A threonine flanked by glycines sits in a loop of the target, with several aspartates nearby. This is the site approached by an antibody Fv on a DUF2190 family protein, possibly a single domain of it, from a Candidatus Pacearchaeota archaeon. Every structure and binding effect described here is computed, and none has been measured.

Target sequence: MSTPFNPTLVVTRKCNADLSSSDWLLVSCVGDDDIEVAGTTSTATGDLCIGALTNDVADGSSTEVYVPVQMGGMIKVLVGTGGITAGDLAMADDDGTAIDVATGKYAFGIALETHAAGDVGAFLFAPSYYEEG

Starting antibody: VH: EVQLQESGPSLVKPSQTLSLTCSVTGDSVSYHYWSWIRKFPGNKLEYMGYIKPSGRIGYHPSLKSRISITRDTSKNQHYLQLSSVTTEDTATYYCANEDRGYWGEGTLVTVSA VL: DIVLTQSPATLSVTPGDSVSLSCRASQSVGRGLHWYQQKSHESPRLLIKYLSMRASGIPSRFSGSGSGTDFTLSINSVETEDFGMYFCQQLRGWPFTFGGGTKLEIK

Here is the predicted structure of the unmutated complex.
Amino acid sequence: MSTPFNPTLVVTRKCNADLSSSDWLLVSCVGDDDIEVAGTTSTATGDLCIGALTNDVADGSSTEVYVPVQMGGMIKVLVGTGGITAGDLAMADDDGTAIDVATGKYAFGIALETHAAGDVGAFLFAPSYYEEG
Amino acid sequence: EVQLQESGPSLVKPSQTLSLTCSVTGDSVSYHYWSWIRKFPGNKLEYMGYIKPSGRIGYHPSLKSRISITRDTSKNQHYLQLSSVTTEDTATYYCANEDRGYWGEGTLVTVSA
Amino acid sequence: DIVLTQSPATLSVTPGDSVSLSCRASQSVGRGLHWYQQKSHESPRLLIKYLSMRASGIPSRFSGSGSGTDFTLSINSVETEDFGMYFCQQLRGWPFTFGGGTKLEIK
Repeated sequence: MSTPFNPTLVVTRKCNADLSSSDWLLVSCVGDDDIEVAGTTSTATGDLCIGALTNDVADGSSTEVYVPVQMGGMIKVLVGTGGITAGDLAMADDDGTAIDVATGKYAFGIALETHAAGDVGAFLFAPSYYEEG
Repeated sequence: EVQLQESGPSLVKPSQTLSLTCSVTGDSVSYHYWSWIRKFPGNKLEYMGYIKPSGRIGYHPSLKSRISITRDTSKNQHYLQLSSVTTEDTATYYCANEDRGYWGEGTLVTVSA
Repeated sequence: DIVLTQSPATLSVTPGDSVSLSCRASQSVGRGLHWYQQKSHESPRLLIKYLSMRASGIPSRFSGSGSGTDFTLSINSVETEDFGMYFCQQLRGWPFTFGGGTKLEIK
């Protein structure tokens, strides 16, 4: 007998930037073996994400930092302003938080529950391009 | 760079409808959460309502019967309508995407006979 | 409605001092709390979002901390451009609400 599965693929990724105060934020690849908080420097709102950071990474170093990234299954992401409704597609805002997807942008996944802004929300990680209506 | 600019009347008579336009440049109104926030005399801020990319809308409960927030993606604008205004609606009105730090300059609207 | 109570109402300091501004919520808002600065005749400026995340372009002398109901904005070594009004805003419960503000003024 089994309960519902929530397998989480967590993979260590290298980052060459300070990730302090970046708990539960979405990240994107920005080079060979390098990541950034999605939407902040080389990427923009609704660009493709590879996953989300986990708990607080208190490291002020600008040199190689290895961090766990939730890259599959159910992931936890800080929900941005406006919240998110269960079943809606979500994208990264320009601060790595989860917001409603917009036409012409990449969704990183589907909200599994309704969440208010500031919640660490549950999402199915399933990157896709959101087609215009 | 993203810029927001409010436009509309600065003086409105009681019982009329206040209509304001927010023009957005440097970004699309269909991609983000957009809000109206007003600041009363005495520095009290009130979050009036918002519209999400999905088209979902939230209105402050005290304004629900007389507020409308809409957008026009072809003009890249979003709008506030507040009906049946009284002198208590005198305030500086801001359009904003506040969680990204974008605010219009604000427009003072005075409601007076 | 979630009430945010800011204290003190006014804080008089000399440039170079370090200060802490308090915001207390009537019920838990989790990480759903932002801090703004507003100077005379200007629009609000976002400083801190989601409890502790500095907004883009905000100097590191600004930091946010706290827990579900008690929040602090810290300014390390106040500069002359930091004087003005500071507001907290909660985004956890609808309607979203603001605190009454703390005026930071020169001694």

Residues are numbered sequentially along each chain. The threonine is the target's T81. Each candidate is compared with the baseline, the best design up to that point.

## Light-chain position 92

What does light-chain R92H do in CDR-L3? This candidate is predicted to bind better. The arginine rests against the target's A116 and forms a salt bridge with D119. Histidine keeps the A116 contact and trades the bridge for a hydrogen bond to the A117 backbone, which may suit a shorter side chain.

Elsewhere, heavy-chain R56 gains a salt bridge with target D100, while light-chain R31 gains contact with L78 and a backbone hydrogen bond with G118, so the benefit may be shared. R92H enters the baseline.

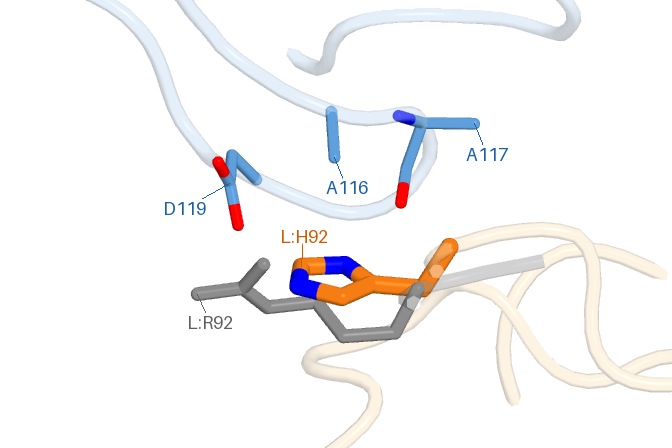
Light-chain R92H beside target A116, A117 and D119, with the old side chain gray, the new one orange and the target's residues blue. In every panel, a dashed line is a polar contact in that particular model; the text follows the consensus of the predictions, so the two can differ.

## Light-chain position 91

How does the neighbouring light-chain L91I fare? Predicted binding is about the same. Leucine touches target T81 and A117, and isoleucine reaches only A117. Heavy-chain K52 also loses packing against G82 and D100, and heavy-chain R56 its bridge to D88. These losses have little apparent cost, and leucine stays.

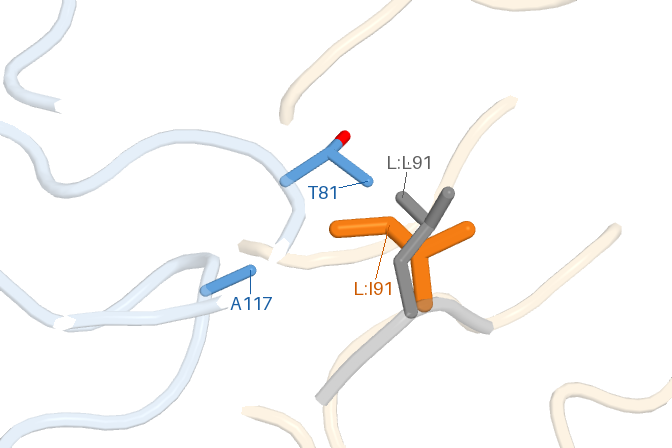
Light-chain L91I with target T81 and A117.

## Light-chain position 50

What follows from light-chain Y50V in CDR-L2? The candidate is far less likely to bind, by the model, which cannot place it reliably. Tyrosine lies against target L78, G80 and T97 and hydrogen-bonds to T81, including its backbone. Valine is probably too small to cover that surface, and its side chain cannot hydrogen-bond. The mutation is dropped.

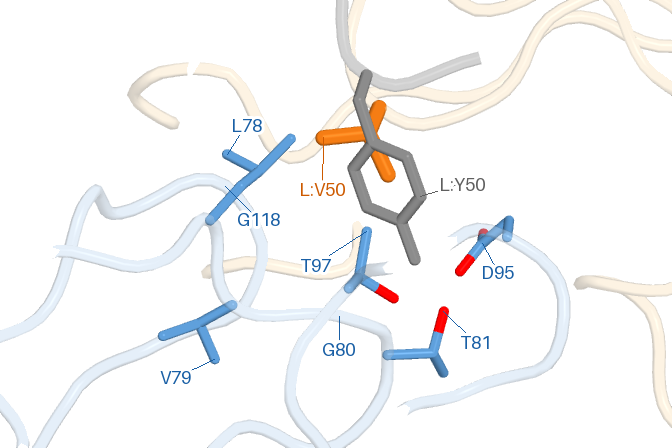
Light-chain Y50V with target L78, G80, T81 and T97.

## Heavy-chain position 54

And heavy-chain S54N, in CDR-H2? The modelled interface is essentially unchanged in quality. Serine only grazes target D100 in this baseline, whereas asparagine presses against it and forms a hydrogen bond. Heavy-chain R56 loses its bridge to the same aspartate, so one interaction may simply replace another. Serine is kept.

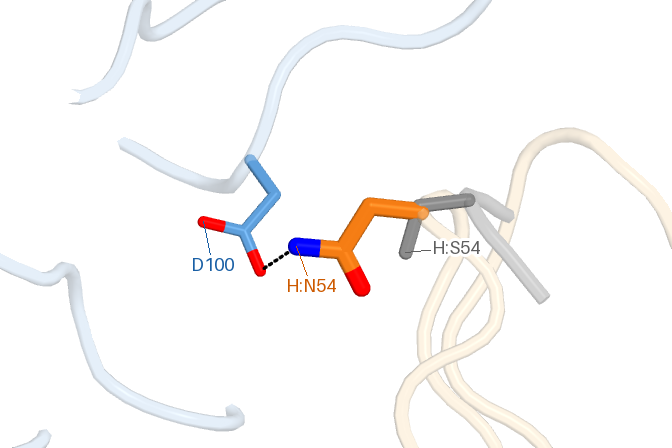
Heavy-chain S54N with target D100.

## Heavy-chain 53 and light-chain 52

What happens when heavy-chain P53I is paired with light-chain S52P? The pair is predicted to weaken binding. Heavy-chain proline just brushes target A102, while isoleucine contacts I99, D100 and A102. The new light-chain proline settles against target S21, which serine scarcely reaches.

Heavy-chain Y31 gains contact with A102, but heavy-chain H32 leaves T45 and R56 loses its D100 bridge. Light-chain H92 switches its hydrogen bond from the A117 backbone to D119. The added packing may come at the expense of the surrounding fit, though neither mutation can be blamed alone. Both are discarded.

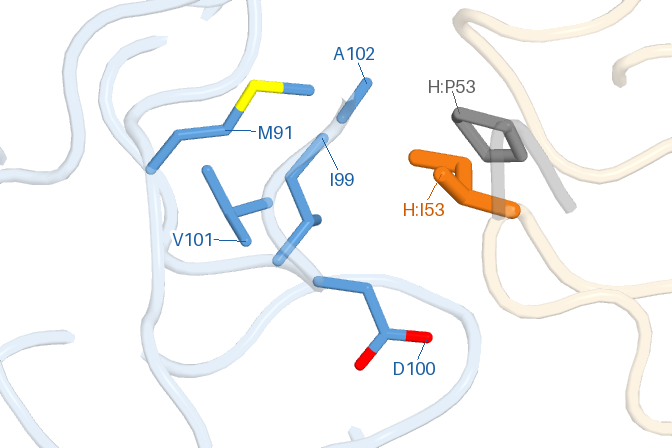
Heavy-chain P53I with target I99, D100 and A102.

## Heavy-chain 33 and light-chain 30

Where do heavy-chain Y33L and light-chain G30S, in the two CDR1 loops, take the design? Together they are predicted to strengthen binding. Leucine sits against target T81 as tyrosine does, so that contact needs no ring. Light-chain glycine hardly meets G118, but serine touches it and hydrogen-bonds to D119, a natural partner for a hydroxyl. Light-chain R31 also gains a bridge to target D23. The credit cannot be divided, and both mutations join the baseline.

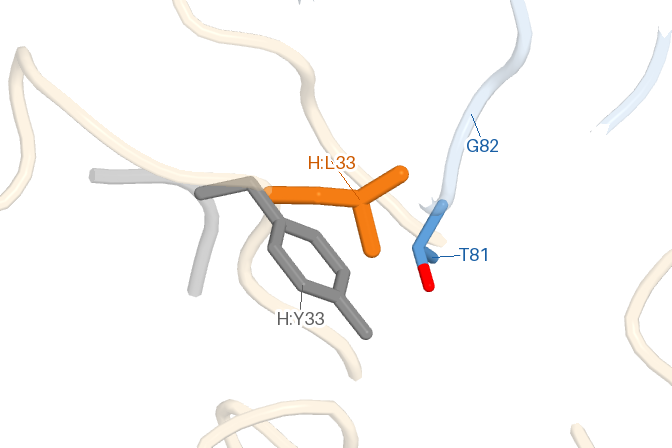
Heavy-chain Y33L with target T81 and G82.

## Arginine at light-chain 32

What is the effect of light-chain G32R in CDR-L1? The candidate is predicted to bind far worse and has no dependable docking arrangement. Glycine sits in faint contact with target A117 and G118. Acidic D119 is nearby, but there may be no room for a long side chain. Glycine stays.

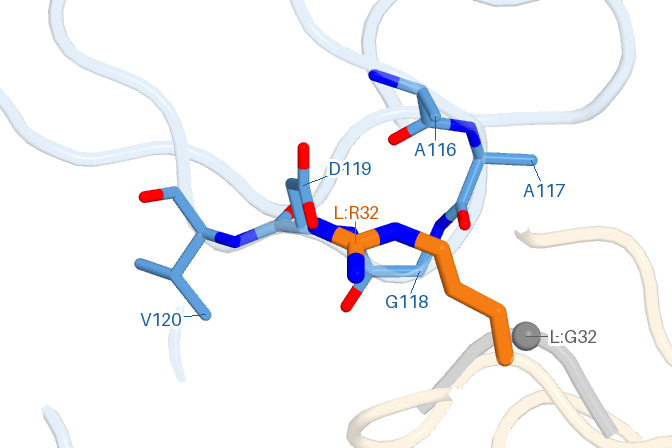
Light-chain G32R, laid onto the earlier design's pose, with target A116 through V120.

## Leucine at light-chain 32

How about the uncharged light-chain G32L? It is much less likely to bind, by the model, and again its placement is uncertain. Since leucine fares like arginine, charge alone is an unlikely explanation, and crowding against target A117 and G118 fits both. The baseline stands.

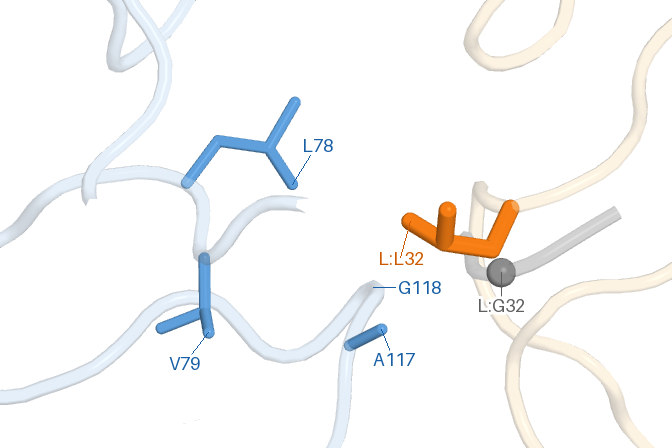
Light-chain G32L with target L78, V79, A117 and G118.

## Proline at light-chain 32

What does the compact ring of light-chain G32P bring? Predicted binding is far weaker, with no trustworthy complex to inspect. Proline adds bulk and restricts the backbone. All three substitutions suggest that the loop needs glycine's small size, its flexibility or both beside target A117 and G118, so glycine remains.

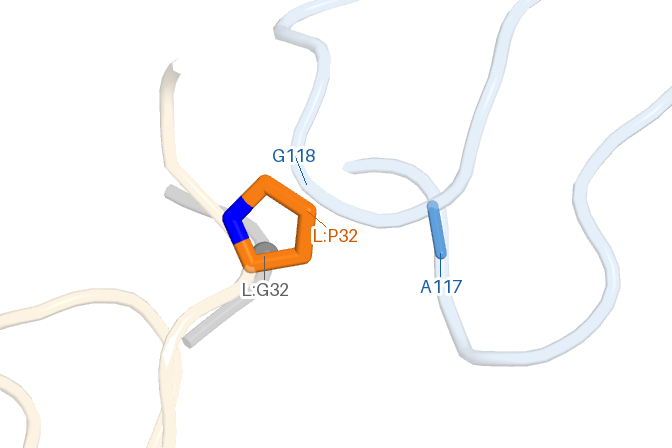
Light-chain G32P with target A117 and G118.

## Heavy-chain 56 and light-chain 30

What comes of combining heavy-chain R56I with light-chain S30E? The candidate is predicted to bind about as well as the baseline. Isoleucine gives up arginine's bridge to target D88 and finds no stable partner. Glutamate loses serine's G118 contact and D119 hydrogen bond, and puts a negative charge near that aspartate. Both changes look unfavourable, so the contacts do not explain the result. Neither is adopted.

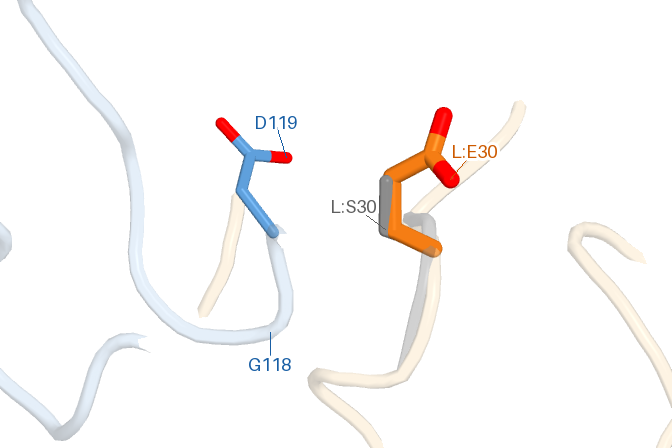
Light-chain S30E with target G118 and D119.

## Heavy-chain 33 and light-chain 30 again

How does heavy-chain L33Q fare alongside light-chain S30R? The modelled interface deteriorates sharply. Glutamine still touches target T81, and arginine replaces serine's contacts with a salt bridge to D119. Heavy-chain S54 loses a hydrogen bond to D100.

A polar amide may suit the T81 contact poorly, or arginine may be too large, but the pair cannot separate these ideas. The new bridge does not rescue the candidate, and both mutations are dropped.

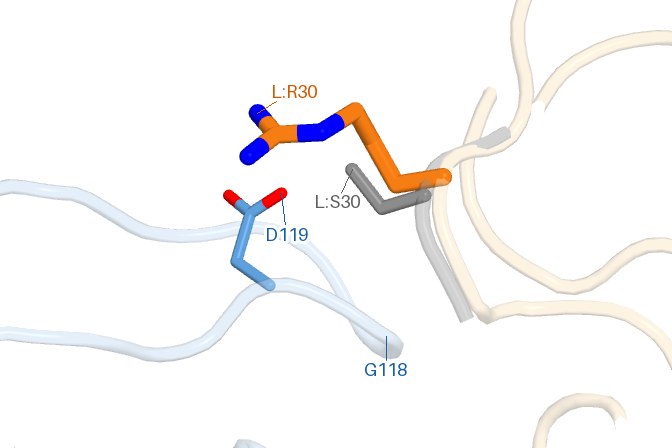
Light-chain S30R with target G118 and D119.

## Phenylalanine at light-chain 50

What changes when light-chain Y50F removes the hydroxyl? Predicted binding holds roughly steady. Phenylalanine loses the hydrogen bonds to target T81 but still covers L78, G80 and T97, and also touches G118. Set beside the valine result, this suggests that the broad ring matters more than the hydroxyl. Tyrosine is retained.

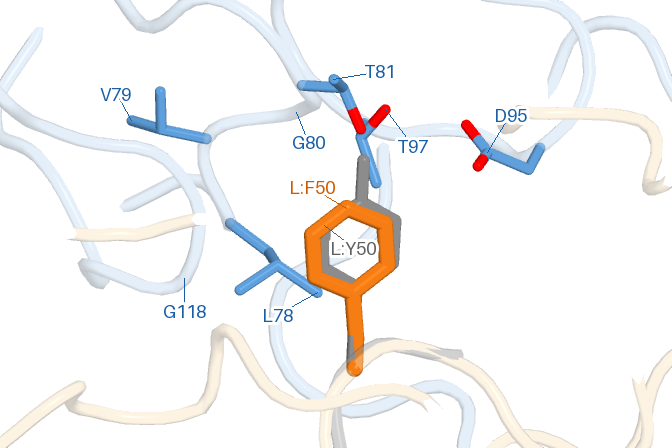
Light-chain Y50F with target L78, G80, T81, T97 and G118.

## Light-chain position 49

What does the framework mutation light-chain K49R do? This candidate is predicted to bind more weakly. Both side chains lie against target D95 and form a salt bridge with it, though light-chain R31 now loses its bridge to D23. Arginine's broader tip may shift the fit, but the local contacts show no cause. Lysine stays.

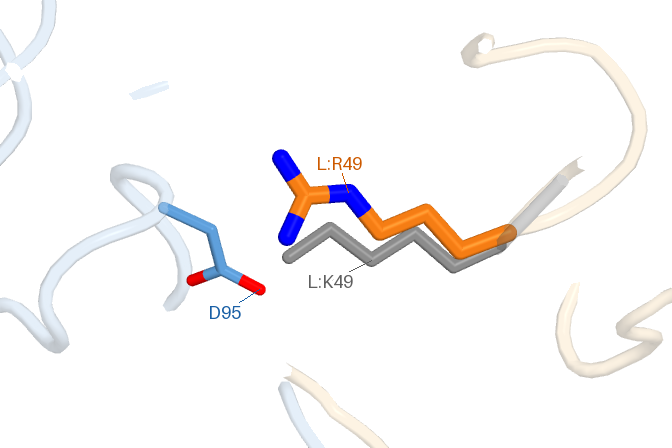
Light-chain K49R with target D95.

## Glutamine at heavy-chain 54

What about heavy-chain S54Q? It makes little difference to predicted binding. Serine hydrogen-bonds to target D100 in this baseline, and the longer glutamine bonds to the V101 backbone instead. Light-chain R31 loses its D23 bridge here too, so that loss alone is a doubtful explanation for the K49R result. The position seems to tolerate several polar residues, and serine remains.

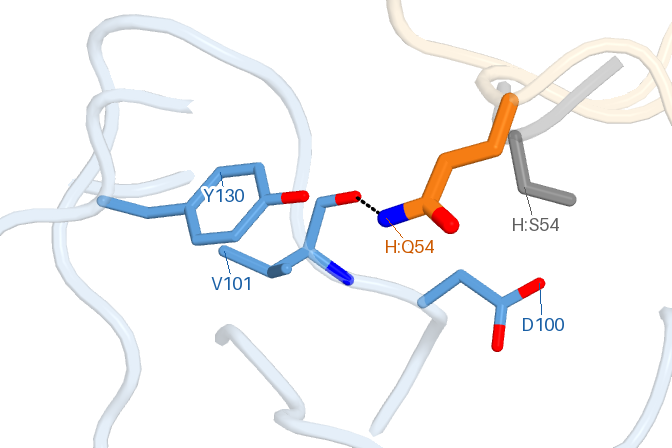
Heavy-chain S54Q with target D100, V101 and Y130.

## Glutamine at heavy-chain 53

How does heavy-chain P53Q compare? The modelled interface improves. Proline only skims target D100 and A102, whereas glutamine rests against both and hydrogen-bonds to the D100 backbone. Its amide probably satisfies a polar group that the side chains of proline and isoleucine cannot, although isoleucine was tried only in a pair. P53Q is carried forward.

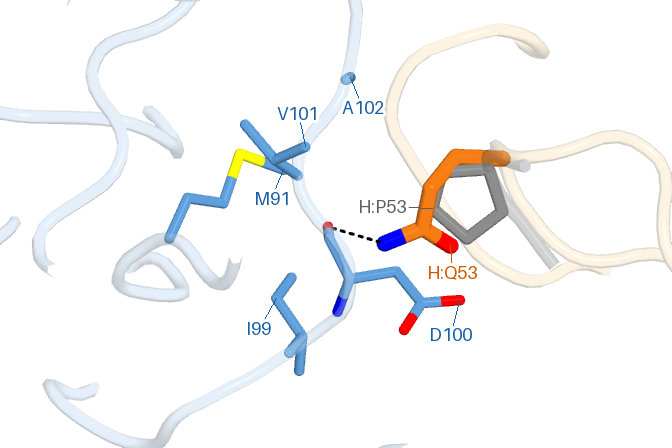
Heavy-chain P53Q with target I99, D100, V101 and A102.

## Heavy-chain position 31

What is the result of heavy-chain Y31N in CDR-H1? Predicted binding is much the same. Tyrosine leans on target A102 and K105, while asparagine makes only glancing contact with these, T45 and M91. This ring appears to contribute little, but with no gain from replacing it, tyrosine stays.

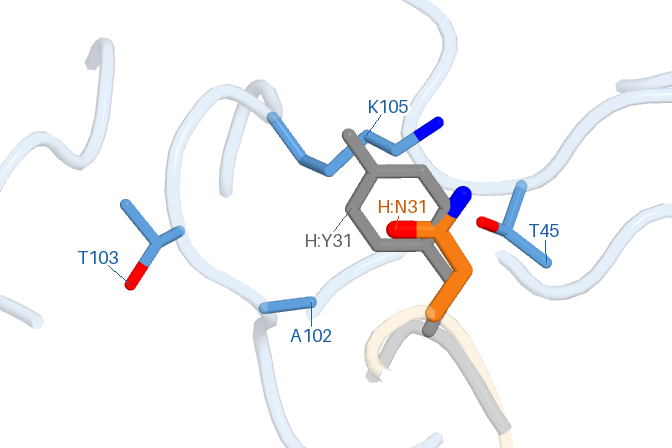
Heavy-chain Y31N with target T45, A102, T103 and K105.

## What the predictions favor

The best design carries heavy-chain Y33L and P53Q with light-chain G30S and R92H. It is predicted to bind far better than the starting antibody, and its interface is modelled with confidence.

Final antibody: VH: EVQLQESGPSLVKPSQTLSLTCSVTGDSVSYHLWSWIRKFPGNKLEYMGYIKQSGRIGYHPSLKSRISITRDTSKNQHYLQLSSVTTEDTATYYCANEDRGYWGEGTLVTVSA VL: DIVLTQSPATLSVTPGDSVSLSCRASQSVSRGLHWYQQKSHESPRLLIKYLSMRASGIPSRFSGSGSGTDFTLSINSVETEDFGMYFCQQLHGWPFTFGGGTKLEIK

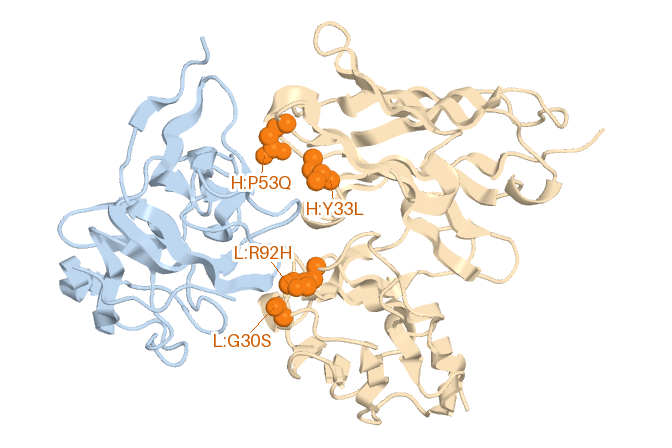
The whole final complex, with the target pale blue, the binder pale orange and the side chains that differ from the start as orange spheres.

The predictions favor an aromatic ring at light-chain 50, over target L78, G80 and T97, and glycine at light-chain 32, beside A117 and G118. They also favor side chains that hydrogen-bond to the target's backbone: histidine at light-chain 92 for A117 and glutamine at heavy-chain 53 for D100. Leucine at heavy-chain 33 against T81 and serine at light-chain 30 beside D119 are supported as a pair.

The target's aspartates are met by positive residues, with lysine preferred over arginine at light-chain 49 for D95. Heavy-chain K52 and R100 bridge to D100 and D94, though neither is mutated here. Heavy-chain 31 and 54 and light-chain 91 tolerate the substitutions tried.

By the model, the things to avoid are shrinking the light-chain 50 ring to valine, replacing the light-chain 32 glycine, and combining heavy-chain Q33 with light-chain R30 or heavy-chain I53 with light-chain P52. Even on this acidic surface, an extra salt bridge is no guarantee of better predicted binding.